A tryptophan on a helix near the N-terminus was the landmark of this site on the target, the protein with UniProt accession Q9VR94. Charged side chains and a hydrophobic C-terminal tail lay nearby, and the binder was an antibody Fv.

Target sequence: GVTEEQMWSAGKLMRDVCLPKYPKVSVEVADNIRNGDIPNSKDTNCYINCILEMMQAIKKGKFQLESTLKQMDIMLPDSYKDEYRKGINLCKDSTVGLKNAPNCDPAHALLSCLKNNIKVFVFP

Starting design: VH: QVQLQESGPGLVKPSETLSLTCTVSGFSIDYYYVHWVRQAPGKGLEWLGRIYYSGSTKYNTPFTSRLTISVDTSKNQFSLKLSSVTAADTAVYYCARELYYSFDYWGQGTLVTVSS VL: EIVLTQSPDFQSVTPKEKVTITCRASQSIGSYIHWYQQKPDQSPKLLIKSASKSFSGIPSRFSGSGSGTDFTLTINSLEAEDAATYYCQQSSSWPYTFGQGTKLEIK

A model of the two together, with the target as the first chain:
Amino acid sequence: GVTEEQMWSAGKLMRDVCLPKYPKVSVEVADNIRNGDIPNSKDTNCYINCILEMMQAIKKGKFQLESTLKQMDIMLPDSYKDEYRKGINLCKDSTVGLKNAPNCDPAHALLSCLKNNIKVFVFP
Amino acid sequence: QVQLQESGPGLVKPSETLSLTCTVSGFSIDYYYVHWVRQAPGKGLEWLGRIYYSGSTKYNTPFTSRLTISVDTSKNQFSLKLSSVTAADTAVYYCARELYYSFDYWGQGTLVTVSS
Amino acid sequence: EIVLTQSPDFQSVTPKEKVTITCRASQSIGSYIHWYQQKPDQSPKLLIKSASKSFSGIPSRFSGSGSGTDFTLTINSLEAEDAATYYCQQSSSWPYTFGQGTKLEIK
């Protein structure tokens, strides 16, 4: 199955695609998001949205529950799956009623929910 | 295979700068956080700091004025400089790789003694 | 900073016995706790990550549990080679910190 090194490498690639598009988001800020420090600003939110879209977790500001569950079953090591599946389901309505443009608010809401409902949170 | 190896002088005089290098193989330093941890003789483990390939650092609070961690990605190396050392800085110094919040690979450690 | 307090500091144990080591965090850290084994004159070795996830190649007699502030490392049937010092480490917030260690000796 997928190893933690493989998951890390895939995450690094997503970060390498998204981070240059948002030059106001420093590497240090991106690292802090990974540790659960999730600022609510346009640039940070839209960087997060870029990552989540590459993971097929969000599309046009809407959380893609079924796609996210399928991606996590494929891309996570087995030891992560049950905790993530539970947390993902708890967040199924986190983006309801939010506008995506211009501030990417749904991405912030989804990621904040996942961080709060997954005991060990991993984000690229 | 993943390997980390510390190198540097084993004896440093008080008030001078302790300087160590960690050479890594089996992975690119570009992709991971790398850390320094030390252990005074007969004591527990103490986290010193970490660096990412971009030069982004975090240092443990007591060391912020004395510690510099740097990276040379072209050599797959990172280093530690600790200024104004005293006998309290005598320890085994380890470098370690972080993968998702834990230290999965460690160097063998190098003893540095601070003595006149 | 988050203080981790291990218990006991030292324990002398007989082979095949069950050993329990605890680690208590000064504030909630979710499951951001990791356990290391350090044998004399060796570097630490990762045993358990994220409270309960066994690292690759670790014998099944090692297990971890807990969430929040109270965590346990269990060795279900101690072997002589398990004589070592055990450390917990948190990664919930900077700075990363270690417990003071628990030394196990074989009777």

Every structure and binding outcome here was a computational prediction, and none was measured. Binder residues are marked heavy or light, with sequential numbering along each chain; all other residues are the target's.

At the start, heavy Y32, L99 and Y100 gathered around that tryptophan, target W8. Heavy R97, heavy E98 and light K49 formed salt bridges with target E5, R34 and E4, respectively.

## Candidate 1

Heavy Y101→T was paired with light K49→R. The CDR-H3 tyrosine had hydrogen bonded to the backbones of target R34 and F121 and rested against R34, V120 and V122. The framework lysine had paired with target E4.

The result was a predicted loss, so the starting design remained the parent sequence. No reliable binding pose emerged. Threonine may have been too short to span the tyrosine's contacts, but the arginine could also have been responsible.

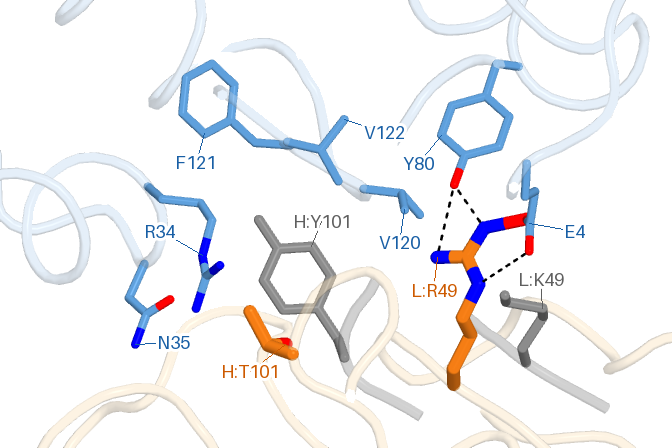
Heavy Y101→T and light K49→R near target E4, R34 and V122, with old side chains gray, new ones orange and target residues blue. In every panel, a dashed line is a polar contact in that particular model; the text goes by what most predictions agree on, which may be fewer bonds.

## Candidate 2

This candidate combined heavy Y100→W, heavy Y105→H and light S50→Y. In CDR-H3, heavy Y100 had touched target E4, M7, W8 and V122, while heavy Y105 had no consistent partner. Light S50, in CDR-L2, had met target V120.

A large predicted gain made this the parent sequence. Heavy W100 kept the tyrosine's packing partners, added target F123 and P124, and hydrogen bonded to the backbone of E4 instead of W8. Light Y50 covered target Y80, V120 and V122. Both larger rings probably fitted the hydrophobic tail better, though their contributions could not be separated.

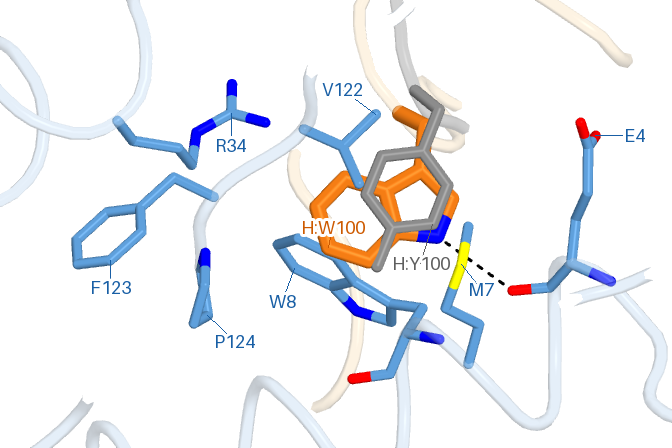
Heavy Y100→W among target E4, M7, W8, V122, F123 and P124.

## Candidate 3

Next came heavy Y31→D in CDR-H1 and light W94→K in CDR-L3. The tyrosine had leaned on target K12 and bonded to W8 through its own backbone; the tryptophan had lain against target N35.

Predicted binding was essentially unchanged, and neither mutation was kept. Heavy D31 formed a salt bridge with target K12, but light K94 only grazed target D31, and heavy E98 lost its bridge to R34. These changes may have cancelled out.

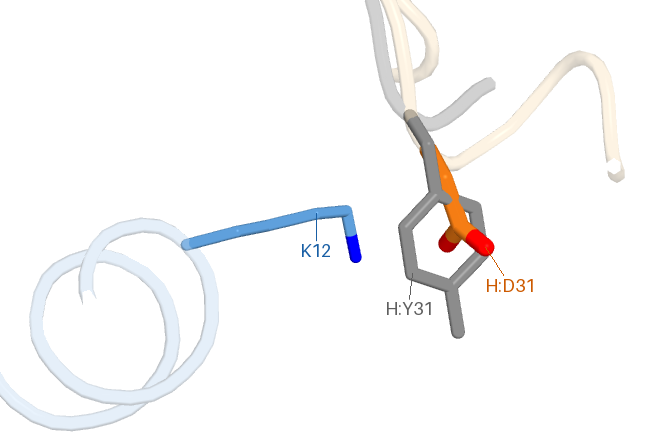
Heavy Y31→D beside target K12.

## Candidate 4

The mutations were heavy Y33→W and light K49→Y. Heavy Y33, in CDR-H1, had nestled against target W8, D31 and R34, with hydrogen bonds to R15 and D31. Light K49 had supplied the charge opposite target E4.

The pair was discarded after a large predicted loss. The complex could not be modelled with confidence. Removing a bonding hydroxyl and a salt bridge together was a plausible cause, as was crowding by the larger indole.

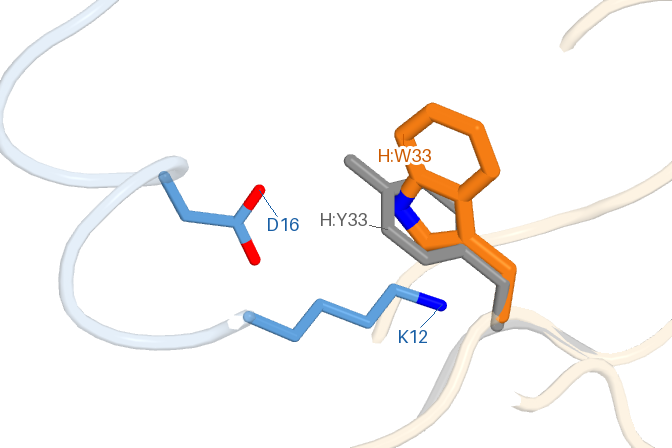
Heavy Y33→W with target K12 and D16, the parent binder overlaid on the candidate's pose.

## Candidate 5

Heavy R50→Y and light Y32→N accompanied the reversion heavy H105→Y. Heavy R50, in CDR-H2, had formed a salt bridge with target D31, and light Y32, in CDR-L1, had bonded to the backbone of target F121. Heavy H105 had made no lasting contact.

All three entered the parent sequence on a large predicted gain. Heavy Y50 hydrogen bonded to target D31, heavy Y33 gained a bond to R34, and neither light N32 nor heavy Y105 engaged the target consistently. Removing a positive charge in the vicinity of target R34 may have helped, but the contacts did not fully explain so large a change.

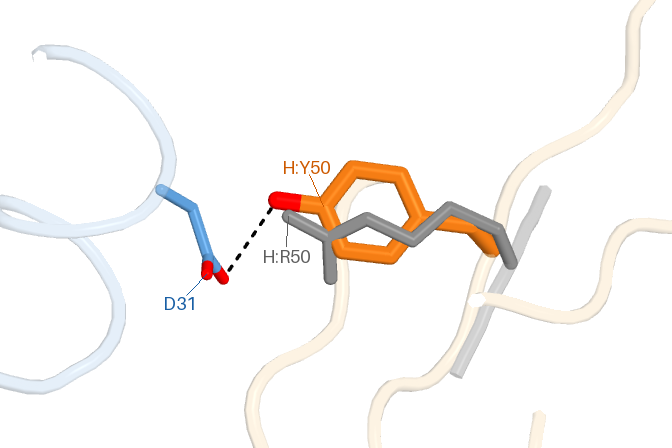
Heavy R50→Y next to target D31.

## Candidate 6

Heavy Y31→D returned with heavy K58→R in CDR-H2. In this parent, the tyrosine had contacted target W8, S9 and K12, including a hydrogen bond to S9. The lysine had paired with target E28.

This gave a predicted loss, and the parent sequence stood. Heavy D31 bridged to target K12 but gave up S9 and the packing against W8. Heavy R58 bonded to target N32 with no bridge to E28, and heavy W100 slipped off P124. The new polar contacts apparently did not repay those losses.

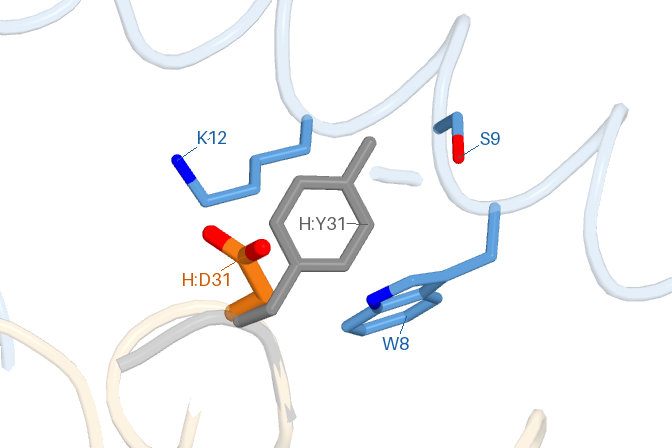
Heavy Y31→D with target W8, S9 and K12.

## Candidate 7

Two CDR-H1 neighbours changed, heavy D30→S and heavy Y31→D. The aspartate had only brushed target K12, whereas the tyrosine had stretched across W8, S9 and K12.

With no clear predicted change, both were set aside. Heavy S30 stayed peripheral, and heavy D31 retained only its backbone bond to target W8. Heavy Y52 and Y53 picked up target K12 and light S52 bonded to K119, perhaps compensating for the missing ring.

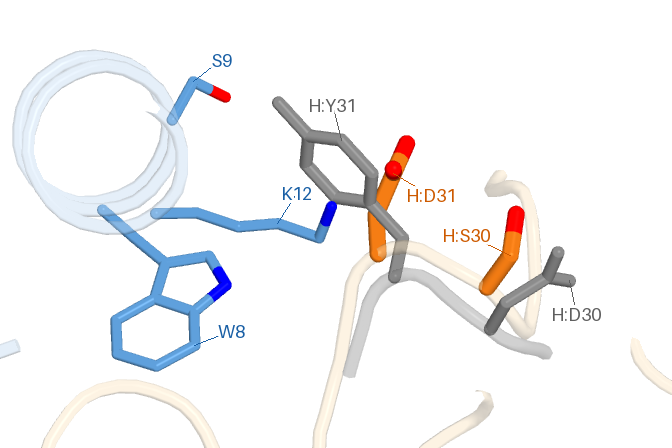
Heavy D30→S and Y31→D near target W8, S9 and K12.

## Candidate 8

Heavy D30→S and Y31→D were joined by light F55→Q in CDR-L2. The old heavy residues had faced the helix carrying target W8 and K12, while the phenylalanine had no regular contact.

The prediction came out level, leaving the parent sequence in place. Light Q55 skimmed target E4. Salt bridges formed from heavy D31 to target K12 and from light K53 to E83, but heavy K58 lost E28 and light S31 lost K119, suggesting an even trade.

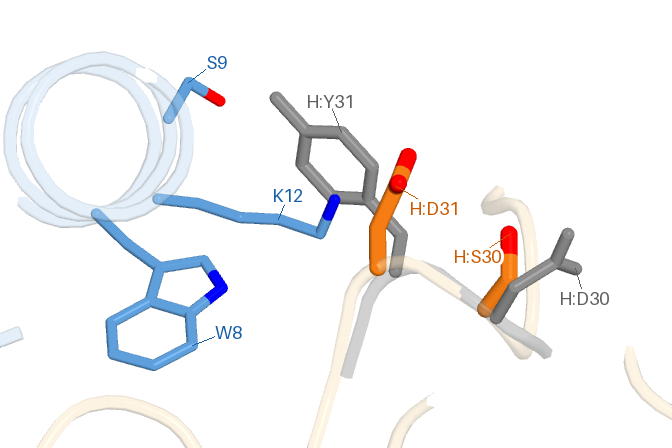
Target W8, S9 and K12 alongside heavy D30→S and Y31→D.

## Candidate 9

Heavy D30→S was then tested alone, replacing a residue at the very edge of contact with target K12.

A large predicted loss followed, and the candidate was dropped. There was no dependable pose to inspect. The aspartate's marginal contact did not explain this, especially since serine had been tolerated alongside heavy D31.

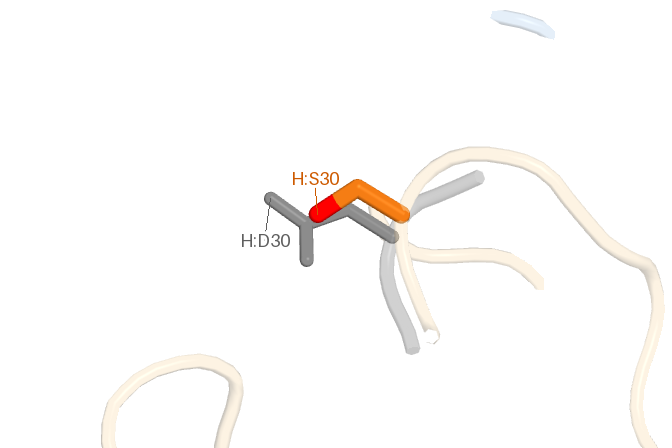
Heavy D30→S, with the parent binder overlaid on the candidate's pose and no target residue near enough to draw.

## Candidate 10

Here heavy D30→S was combined with heavy K58→R. The aspartate had grazed target K12, and the lysine had formed a salt bridge with E28.

Together they produced a predicted gain and became the parent sequence. Heavy S30 remained marginal, while heavy R58 kept the bridge and added hydrogen bonds to target N32 and the E28 backbone. Arginine's branched guanidinium group can serve several acceptors at once, and it was the only difference from candidate 9. Its benefit seemed to depend on context, however, because in candidate 6 it had missed E28.

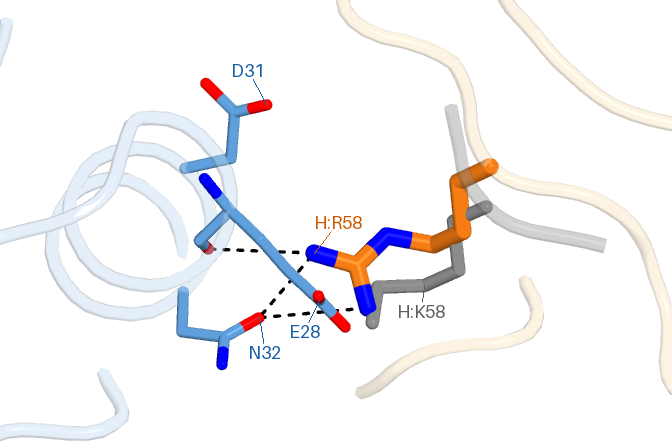
Heavy K58→R with target E28, D31 and N32.

## Candidate 11

This set comprised heavy Y31→D, heavy Y101→H and light F55→Q. Heavy Y31 had touched target W8 and K12. Heavy Y101 had lain against target R34, N35 and V122, bonding to the R34 and F123 backbones. Light F55 had no stable partner.

Predicted binding held steady, and nothing was carried forward. Heavy H101 kept only the backbone bond to target R34. New salt bridges, from heavy D31 to target K12 and heavy R58 to target D31, may have offset its shorter reach.

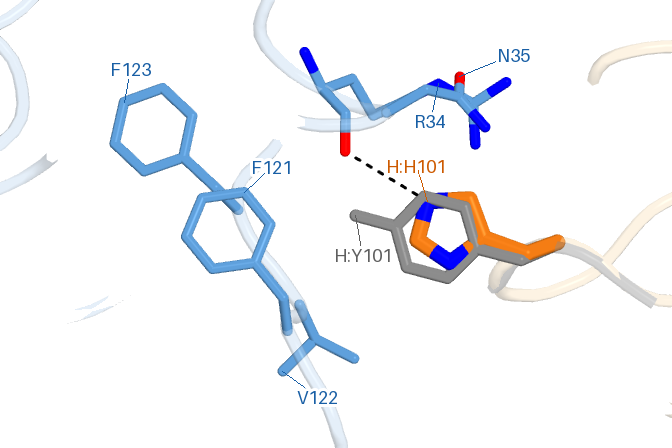
Heavy Y101→H among target R34, N35, F121, V122 and F123.

## Candidate 12

Heavy S54→Y enlarged a CDR-H2 residue that had scarcely reached target V27.

Neither a gain nor a loss was predicted, so serine stayed. The tyrosine hydrogen bonded to target D16 and light Y50 regained Y80, but heavy S56 lost its bond to target D31. One polar contact had seemingly replaced another.

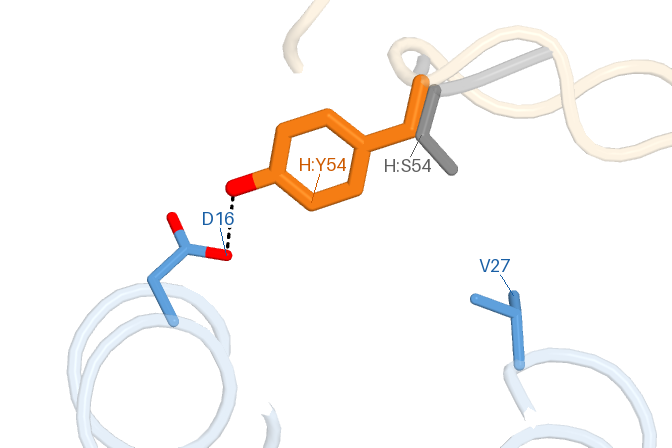
Heavy S54→Y with target D16 and V27.

## Candidate 13

Heavy Y31→D and light F55→Q were tried as a pair. The tyrosine had rested on target K12 with its backbone bonded to W8; the phenylalanine had made no persistent contact.

The predicted effect was neutral, and the parent sequence was retained. Heavy D31 bridged to target K12 and light K53 gained a bond to S79, while light Q55 found no steady partner. The charge pair may have barely repaid the cost of shedding water.

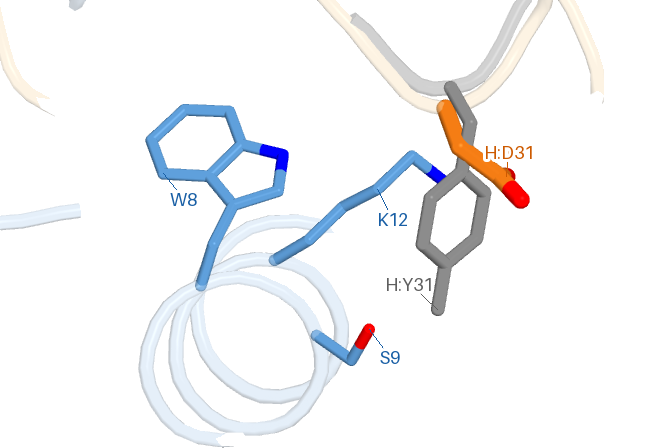
Heavy Y31→D facing target W8, S9 and K12.

## Candidate 14

Heavy Y101→F was added to heavy Y31→D and light F55→Q. Heavy Y101 had linked the target R34 and F123 backbones, heavy Y31 had contacted W8 and K12, and light F55 had lacked a regular partner.

Again there was little predicted change, and the candidate was not adopted. Its pose differed, however: heavy F101 sat against target L13, M14 and M54, and heavy D31 met Q56 and K59. Only a hydroxyl separated this sequence from candidate 13, suggesting that a polar group at heavy position 101 helped specify where the antibody docked.

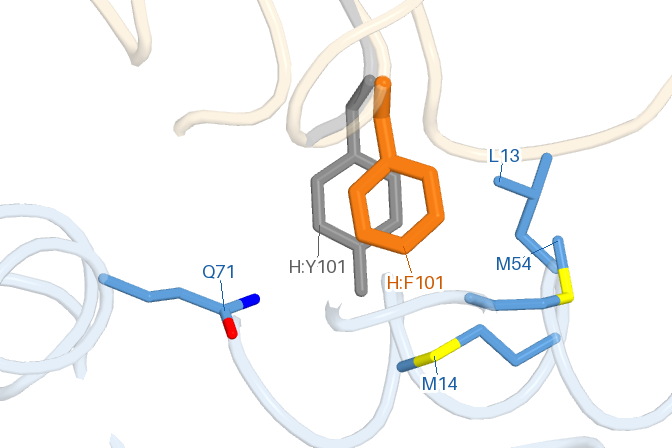
Heavy Y101→F with target L13, M14, M54 and Q71, the parent binder overlaid on the candidate's pose.

## What the target favored

Candidate 10 was the best design overall, a large predicted gain over the start. It carried heavy D30→S, R50→Y, K58→R and Y100→W, with light Y32→N and S50→Y.

Final design: VH: QVQLQESGPGLVKPSETLSLTCTVSGFSISYYYVHWVRQAPGKGLEWLGYIYYSGSTRYNTPFTSRLTISVDTSKNQFSLKLSSVTAADTAVYYCARELWYSFDYWGQGTLVTVSS VL: EIVLTQSPDFQSVTPKEKVTITCRASQSIGSNIHWYQQKPDQSPKLLIKYASKSFSGIPSRFSGSGSGTDFTLTINSLEAEDAATYYCQQSSSWPYTFGQGTKLEIK

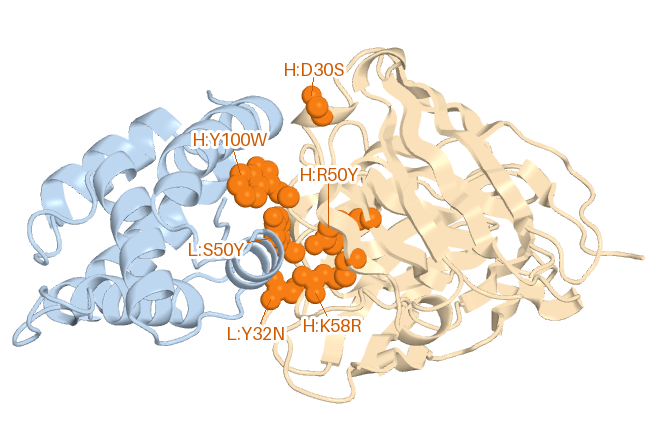
The whole final complex, with the target pale blue, the binder pale orange and side chains that differ from the start as orange spheres.

The predictions favored an aromatic centre, with heavy W100 reaching from target W8 to the hydrophobic tail, light Y50 on V120, and heavy Y101 offering both a ring and a polar tip. Around target D31 they favored hydrogen-bonding tyrosines at heavy 33 and 50. Complementary charges completed the site: light K49 opposite target E4, heavy R97 opposite E5, heavy E98 opposite R34 and, in company with heavy S30, heavy R58 opposite E28. Every gain over a parent came from several mutations, so the support was strongest for those combinations.

The predictions argued against heavy T101 with light R49, heavy W33 with light Y49, heavy D31 with heavy R58, and heavy D30→S alone. Adding a salt bridge to target K12 or a hydrogen bond to D16 never beat the parent sequence, so a new contact was best weighed against what it displaced and whether the pose held.